# Point mutations in a minibinder against a *Mycetocola reblochoni* acetyltransferase

The target was an acetyltransferase from *Mycetocola reblochoni*.

Target sequence: MSIDTVRPVSERDFFLWYPLFSRHAGGTDEAPVSDRIAVQLWQWLTTDAEAIQGRLLLGEDGDVRAVAHVRSVPVTTTATRSLVIDDLFAADPSDTAATIALFDAVTTEARDGGYTTVRWQDDVAELGDAGELVEDLWRELPL

Starting binder: NKSEEIEKEFKTLIKDFRKYYKKYKKAVKNDDDDDEDVEELEEELEKLYDYFIKLKREFLKSQ

This is the structural model for those sequences.
């Protein structure tokens, strides 16, 4: 009996998560993302759920098929909460079903948790034109 | 220099974990007639995880 499972990351998942995150962040096998970045993000993901949370889609053999990093963000003008998906990626970039399955699981959790919206950057090709495009302008001052 | 040594140890640990994890997956999928190989690989992976926890603790203390 085989099922895919979606669950939060746990401390023991680091080694399954790290290669996938490194590639997503622009690393290669020969020049992976820096350990400082990965360890710091992992510390936030595993100990600071108010700041950021991780979700894994696990295949039937326990391998990670997809990863999501999400944040709970209050929307000040409506006093509601939005779930912001910072990252959503599959272990195999061609595995669009994994990306969609994890997105569906995350949005279901958000709805059940009383969130009113889910937001992501319009750079997840697997999601196509889902949702409505929101044009937000941000200015950045480097410090 | 301590920070540089911790970083090197992380890189080695990650490489070792990937190597043993690939062997473990192969052993589990390829008809598990040799349970001793699977158990031995599970023990190695557990040792690497324990070491990761130690290194992460040291890294965070150095912040």
């Amino acid at each position: 009996m085989s099922i895919d499972t979606v669950r939060p990351v746990s401390e023991r998942d680091f080694f399954l998560w790290y290669p996938l995150f490194s590639r997503h962040a622009g690393g290669t096998d020969e020049a992976p993302v820096s350990d400082r970045i990965a360890v710091q993000l992992w510390q936030w993901l595993t100990t600071d759920a108010e700041a950021i949370q991780g979700r894994l889609l696990l295949g039937e053999d326990g391998d990670v098929r997809a990863v999501a990093h999400v944040r709970s963000v209050p929307v000040t003008t409506t006093a509601t909460r939005s779930l912001v998906i910072d990252d959503l990626f599959a272990a195999d970039p061609s595995d669009t079903a994994a990306t969609i399955a994890l997105f569906d699981a995350v949005t279901t959790e958000a709805r059940d948790g009383g969130y009113t919206t889910v937001r992501w950057q319009d750079d997840v090709a697997e999601l196509g034109d889902a949702g409505e495009l929101v044009e937000d302008l941000w200015r950045e001052l480097p410090l | 220099n301590k920070s540089e040594e911790i970083e090197k140890e992380f890189k080695t640990l990650i490489k070792d974990f990937r190597k043993y994890y690939k062997k473990y997956k192969k052993a589990v999928k390829n008809d598990d007639d040799d349970d001793e190989d699977v158990e031995e690989l599970e023990e190695e992976l557990e040792k690497l995880y324990d070491y990761f926890i130690k290194l992460k603790r040291e890294f965070l203390k150095s912040q």

All structures and effects on binding described here were predicted by computer, not measured.

## K25Q

The first mutant, K25Q in the binder's first helix, was disfavored by the calculation. K25 had rested against the target's loop residue D63 and formed a salt bridge with it. Glutamine is long and polar but uncharged, and with it the binder could not be placed reliably. The lost charge pair was the likely cause, and the starting design remained the incumbent.

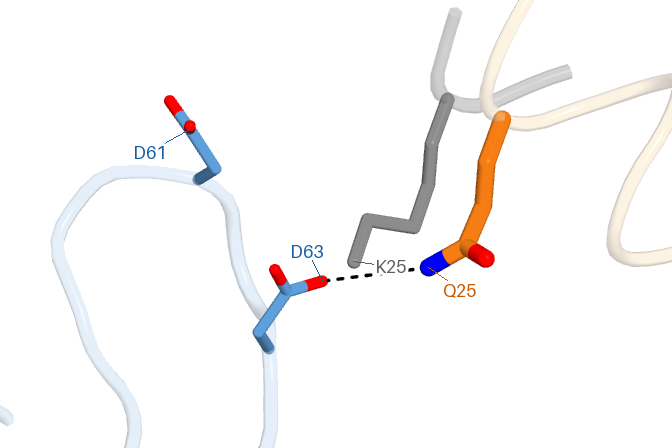
K25Q beside target D61 and D63, with the old side chain in gray, the new one in orange and target residues in blue. Throughout, dashed lines are the polar contacts of just the one model drawn; the description keeps to bonds found in a majority of the models.

## F17L

F17L, also in helix 1, was computed to be unfavorable. Leucine still touched target F15, as phenylalanine had, but binder L13 and I14 lost their contacts with that ring, and binder F10 left target D35. Binder Y49 picked up a contact with target F15. The smaller side chain probably supported the surrounding hydrophobic cluster less well, and the incumbent kept F17.

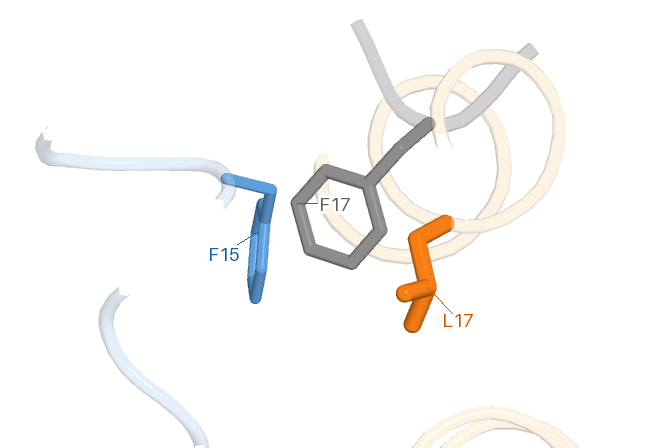
F17L next to target F15.

## L13G

The calculation disfavored L13G, one turn earlier on the same helix. L13 had lain against target F15, whereas the glycine mutant gave no trustworthy model of the complex. Glycine both removes the hydrophobic side chain and tends to destabilize a helix, so either effect could have been responsible.

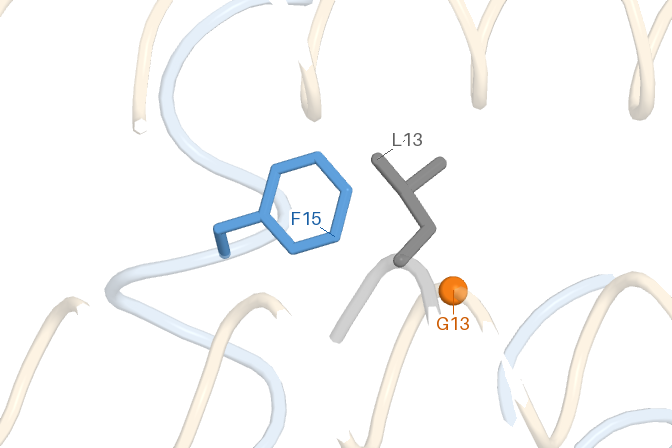
L13G shown with target F15.

## L60Y

Near the end of helix 2, L60Y came out as unfavorable in the calculation. The leucine had been in contact with target Q43, and with tyrosine the binder's position became uncertain. A longer, rigid ring may not have fitted against that target helix, although there was no dependable structure to confirm a clash.

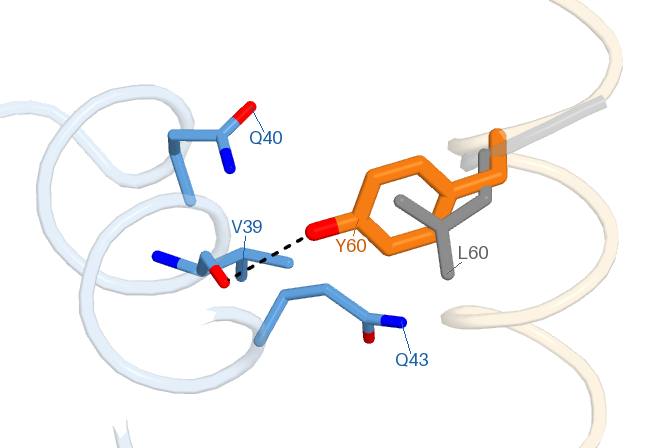
L60Y alongside target V39, Q40 and Q43.

## E46L

E46L, in helix 2, was disfavored by the calculation, leaving the starting design in place. E46 had formed a salt bridge with R12 in a target loop. Leucine cannot pair with a guanidinium group, and no convincing bound arrangement emerged for the mutant. This suggested that the charge pair helped anchor the helix.

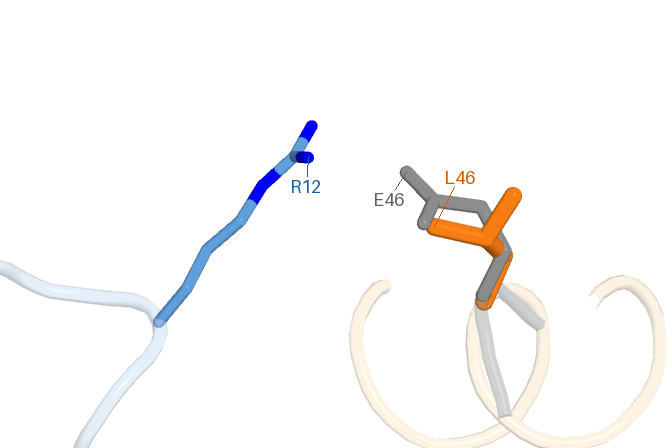
E46L facing target R12.

## Y49N

Y49N was strongly favored by the calculation and became the new incumbent. The tyrosine, on helix 2, had lain across target E11 and R12. Asparagine touched only R12, and the neighboring binder residue D50 gained a salt bridge to that arginine.

A compact polar side chain plausibly suited this charged loop better than a bulky ring. The new salt bridge may have contributed too, but its share could not be separated from the change in size. Covering more of the target had not made tyrosine the better choice in the model.

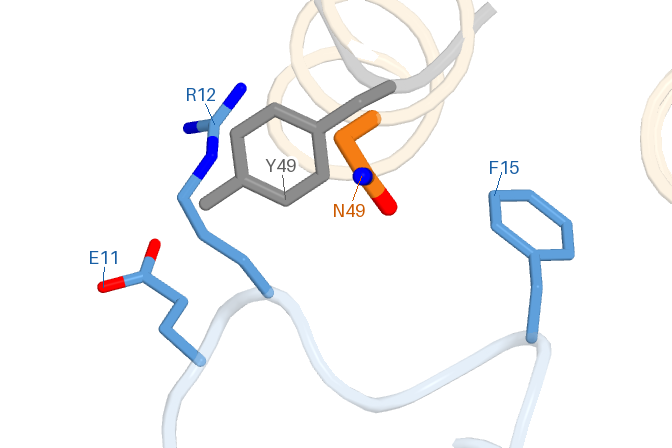
Y49N among target E11, R12 and F15.

## E46Y

Made on the Y49N incumbent, E46Y was computed to be strongly unfavorable. In that design, E46 held target R12 through both a salt bridge and a backbone hydrogen bond. The tyrosine mutant could not be positioned with any certainty. Since neither an aliphatic nor an aromatic replacement had served, the negative charge was probably what mattered here.

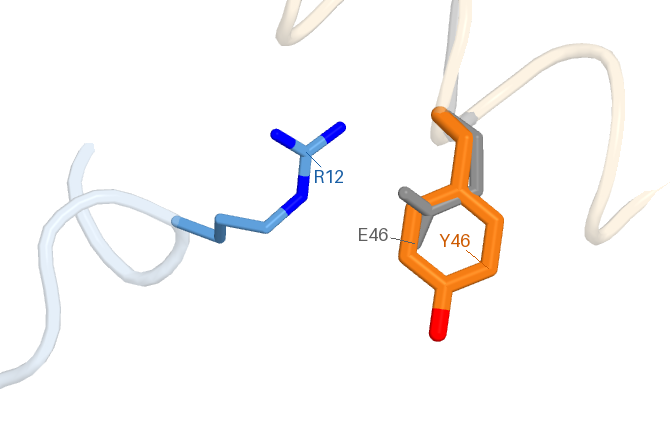
E46Y near target R12, with the mutant laid onto the earlier design's pose.

## F59Y

The calculation favored F59Y, near the end of helix 2, and the incumbent became Y49N/F59Y. Tyrosine preserved the phenylalanine's contacts with target D35, R36 and V39 while adding a hydrogen bond to the backbone of R36. Elsewhere, binder E7 came into contact with target D35, and binder R18 lost its salt bridge to target D29.

The simplest reading was that the ring already fitted this stretch of target helix, so a hydroxyl could add a polar interaction without sacrificing the packing.

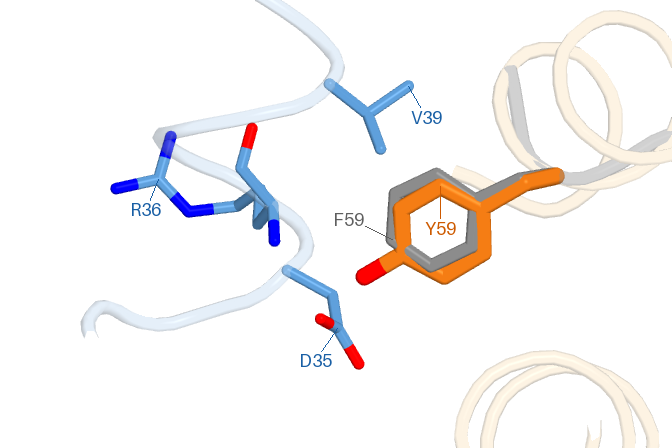
F59Y against target D35, R36 and V39.

## K11S

K11S was computed to be unfavorable relative to the double mutant and was not kept. In the incumbent, K11 reached from helix 1 to form a salt bridge with target D35. Serine, short and neutral, made no lasting contact with the target, and binder Y59 also lost touch with D35. Lysine's reach and charge both seemed useful beside this aspartate.

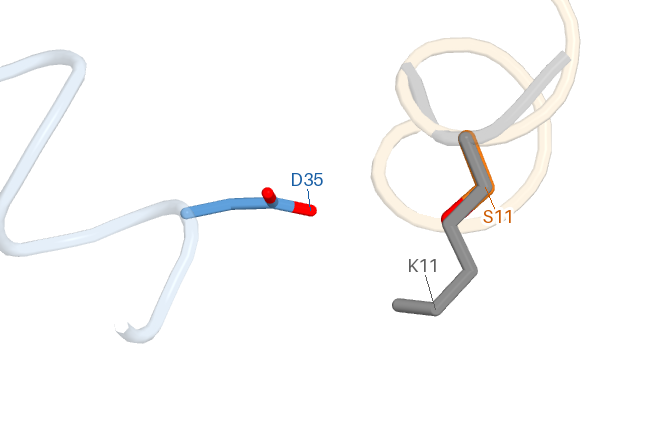
K11S opposite target D35.

## K2W

At the binder's N-terminus, K2W was strongly disfavored by the calculation. K2 had made no consistent contact, whereas tryptophan settled against target D35, R36 and V39, the patch that binder Y59 already used. Y59 lost its hydrogen bond to the target R36 backbone, and both it and binder E7 lost contact with target D35. The new ring apparently competed with existing interactions and cost more than it added.

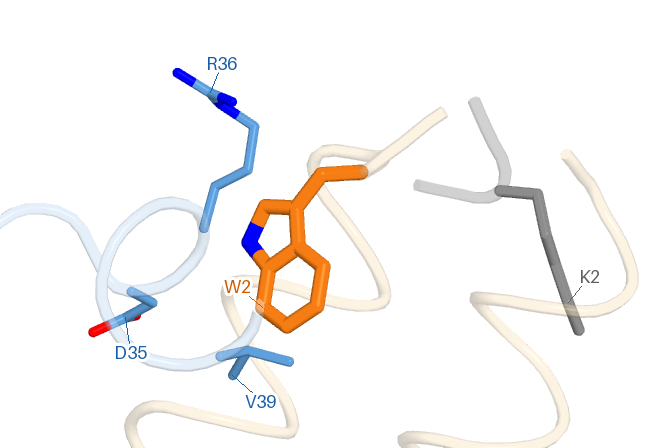
K2W with target D35, R36 and V39, the old binder laid onto the new pose.

## F10Y

Adding a hydroxyl in helix 1 with F10Y was computed to be highly unfavorable. F10 had touched target D35 and V39, but tyrosine retained only V39. Binder E7 also left target D35, and the salt bridge from binder K11 broke. New contacts, from binder I14 to target F14 and D35 and from binder I53 to target R12, did not compensate.

The substitution that had helped at position 59 may have had no room or suitable partner for its hydroxyl here, disturbing the arrangement around the aspartate.

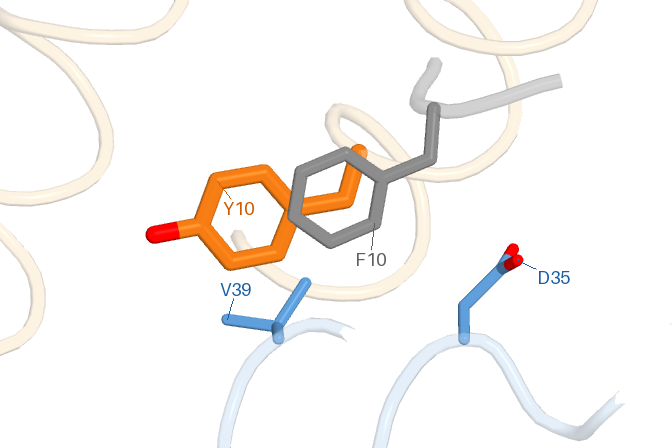
F10Y beside target D35 and V39.

## N49Y

The reversion N49Y was strongly disfavored by the calculation, so the incumbent stayed Y49N/F59Y. Tyrosine again spanned target E11 and R12, where asparagine had touched only R12. Across the interface, target D35 lost its contact with binder E7 and its salt bridge with binder K11.

The preference for asparagine therefore held with either residue at position 59. The distant losses suggested that a ring at 49 affected how the whole binder sat, beyond any local effect on the loop.

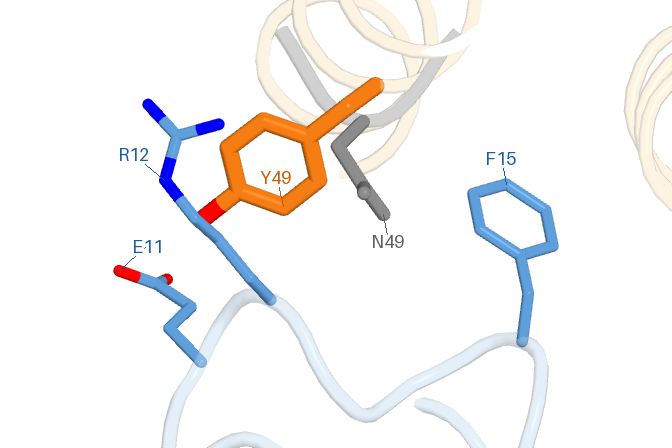
N49Y with target E11, R12 and F15.

## R18Y

R18Y, in helix 1, was computed to be very unfavorable. The arginine had only grazed target D29, while the new tyrosine pressed against D29, P32 and the target's own Y18, and the binder shifted. Binder I14 gained target F14 and D35, and binder F17 gained target P19, but binder E7 and F10 both lost target D35. Accommodating the ring seemed to draw the helix into a poorer position despite the added contacts.

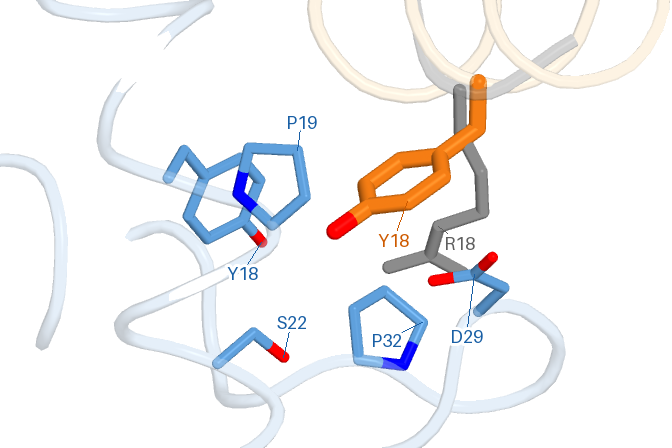
R18Y among target Y18, P19, S22, D29 and P32, with the old binder laid onto the new pose.

## E7R

The charge reversal E7R was disfavored by the calculation. E7, early in helix 1, sat against target D35, an apparently repulsive pairing that arginine might have been expected to improve. Arginine kept the contact but formed no salt bridge, and the existing one between binder K11 and target D35 disappeared. A second positive side chain one turn from the lysine may have displaced it.

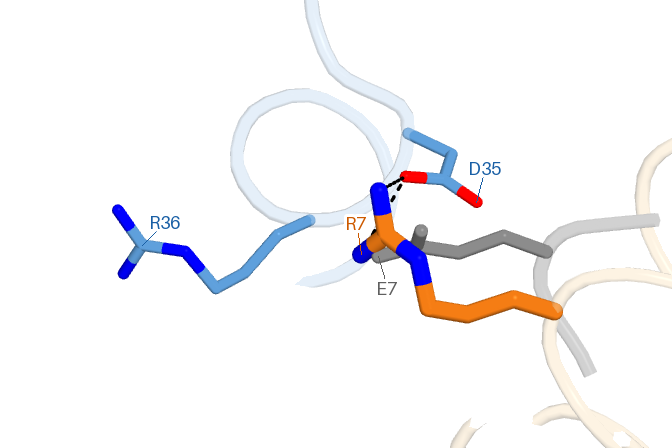
E7R near target D35 and R36.

## F10N

The calculation strongly disfavored F10N. Where phenylalanine had covered target D35 and V39, asparagine only brushed V39, and the binder moved. Binder I14 picked up target F14 and D35, and binder F17 reached target Y18, while binder E7 and K11 lost their interactions with target D35. Together with F10Y, this pointed to a need for a large, fully nonpolar side chain at position 10.

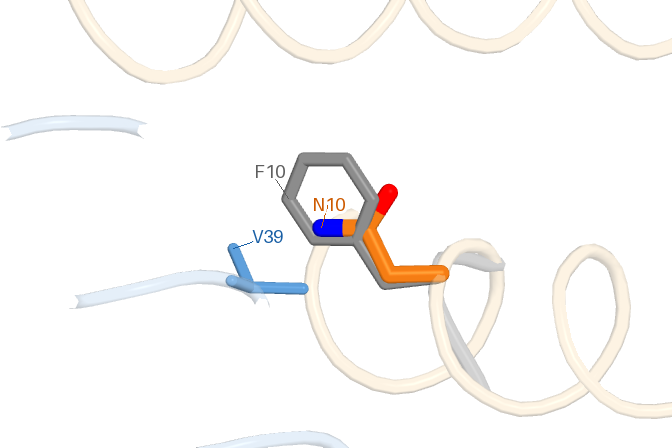
F10N by target V39, with the old binder laid onto the new pose.

## I53R

I53R, in helix 2, was computed to be strongly unfavorable. Arginine touched target E11, as isoleucine had, without forming a salt bridge to it. Meanwhile, target R12 lost its backbone hydrogen bond with binder E46 and its salt bridge with binder D50. Binder K25 gained contact with target D63 but lost a hydrogen bond to the backbone of target D61. A positive charge so close to the target's arginine plausibly upset the network around it.

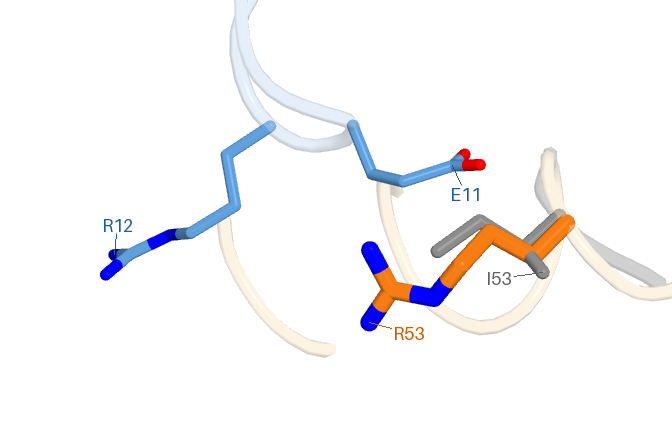
I53R next to target E11 and R12.

## E7Q

Neutralizing the same helix 1 glutamate tested earlier, this time with E7Q, was strongly disfavored by the calculation. Glutamine stayed against target D35, but binder Y59 lost both its contact with that residue and its hydrogen bond to the target R36 backbone. The contacts did not explain why so mild a substitution cost so much. Neither way of removing the like-charge pair had helped, and the incumbent retained E7.

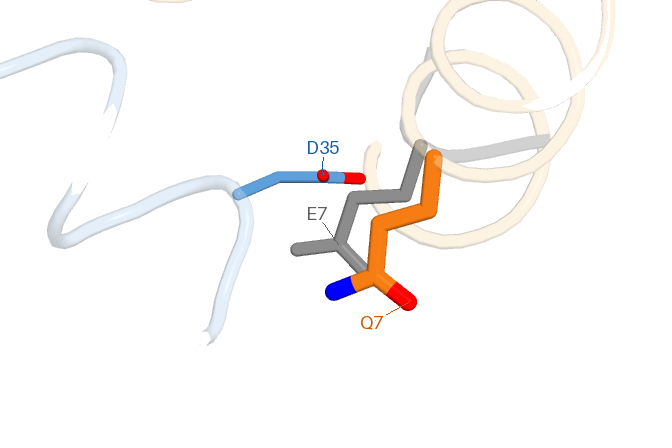
E7Q beside target D35.

## R18S

R18S was computed to be essentially neutral, and the incumbent was unchanged. The arginine's marginal contact with target D29 gave way to a serine with no stable target contact. Position 18 thus appeared to contribute little in this design. That suggested the penalty for R18Y had come from introducing the ring more than from losing the arginine.

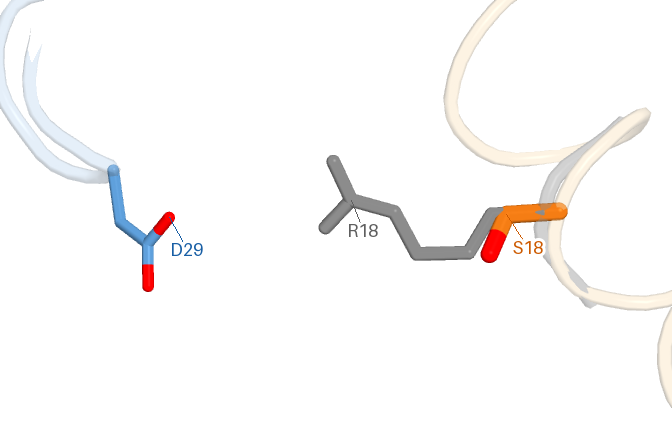
R18S shown with target D29.

## L13Y

L13Y was computed to be highly unfavorable and was not carried forward. Leucine had nestled against target F15, and with tyrosine the model found no reliable placement for the binder. Given that glycine had also been disfavored, the site seemed to suit a medium-sized hydrophobic side chain, though the reason for tyrosine's penalty remained uncertain.

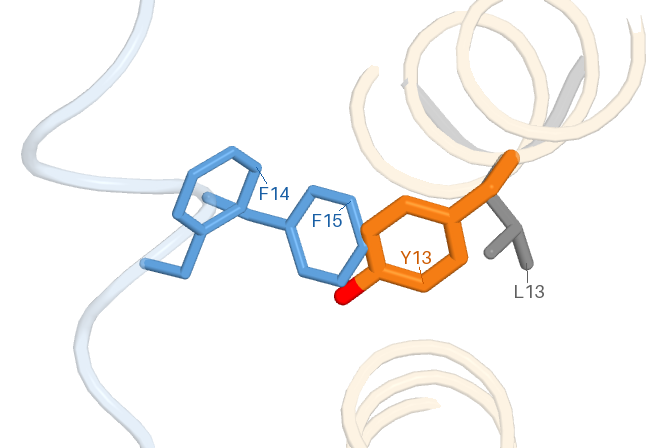
L13Y near target F14 and F15, with the mutant laid onto the earlier design's pose.

## Y49N/F59Y and what the predictions favored

The best design overall was Y49N/F59Y. The calculation strongly favored it over the starting binder, and its interface was predicted with confidence.

Final binder: NKSEEIEKEFKTLIKDFRKYYKKYKKAVKNDDDDDEDVEELEEELEKLNDYFIKLKREYLKSQ

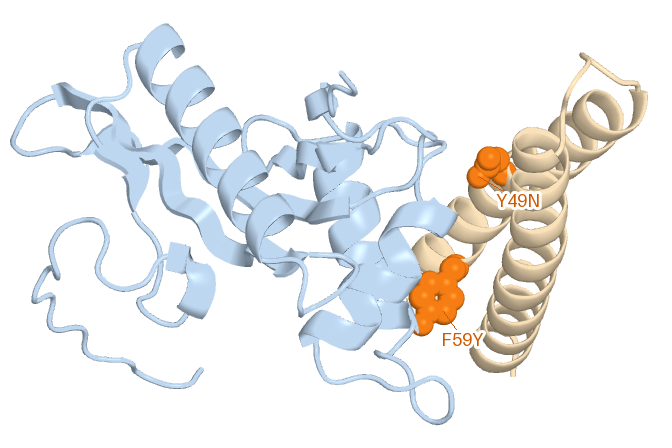
The whole final complex, with the target in pale blue, the binder in pale orange and the side chains of Y49N/F59Y as orange spheres.

The predictions favored a hydrophobic center built around target F15. Binder L13, I14, F17 and F52 all touched that ring, with I14 also reaching target Y18 and F52 reaching target F14 and W42. Among the residues tried, leucine was preferred at 13, and phenylalanine both at 17 and at 10, where it met target D35 and V39. Binder I14 and F52 were never mutated, so their roles rested on modelled contacts alone, as did those of Y21 and K56.

Around that center, the predictions favored complementary charges: lysine at binder position 11 for target D35, lysine at 25 for target D61 and D63, and glutamate at 46 for target R12, supported by binder D50. Beside that arginine, a small polar asparagine was preferred at binder position 49. Along the target helix carrying R36 and Q43, the favored binder residues were tyrosine at 59, which added a backbone hydrogen bond, and leucine at 60.

The predictions argued against removing those charges, putting tyrosine at binder positions 10, 13, 18, 49 or 60, or adding tryptophan at 2. They also disfavored two changes that looked sensible by charge alone: placing arginine at 53 beside target E11, and replacing binder E7 beside target D35. Position 18 tolerated serine without benefit. Overall, they favored mutations that preserved the interactions around target R12, F15 and D35, and new contacts gained at the expense of those did not pay off.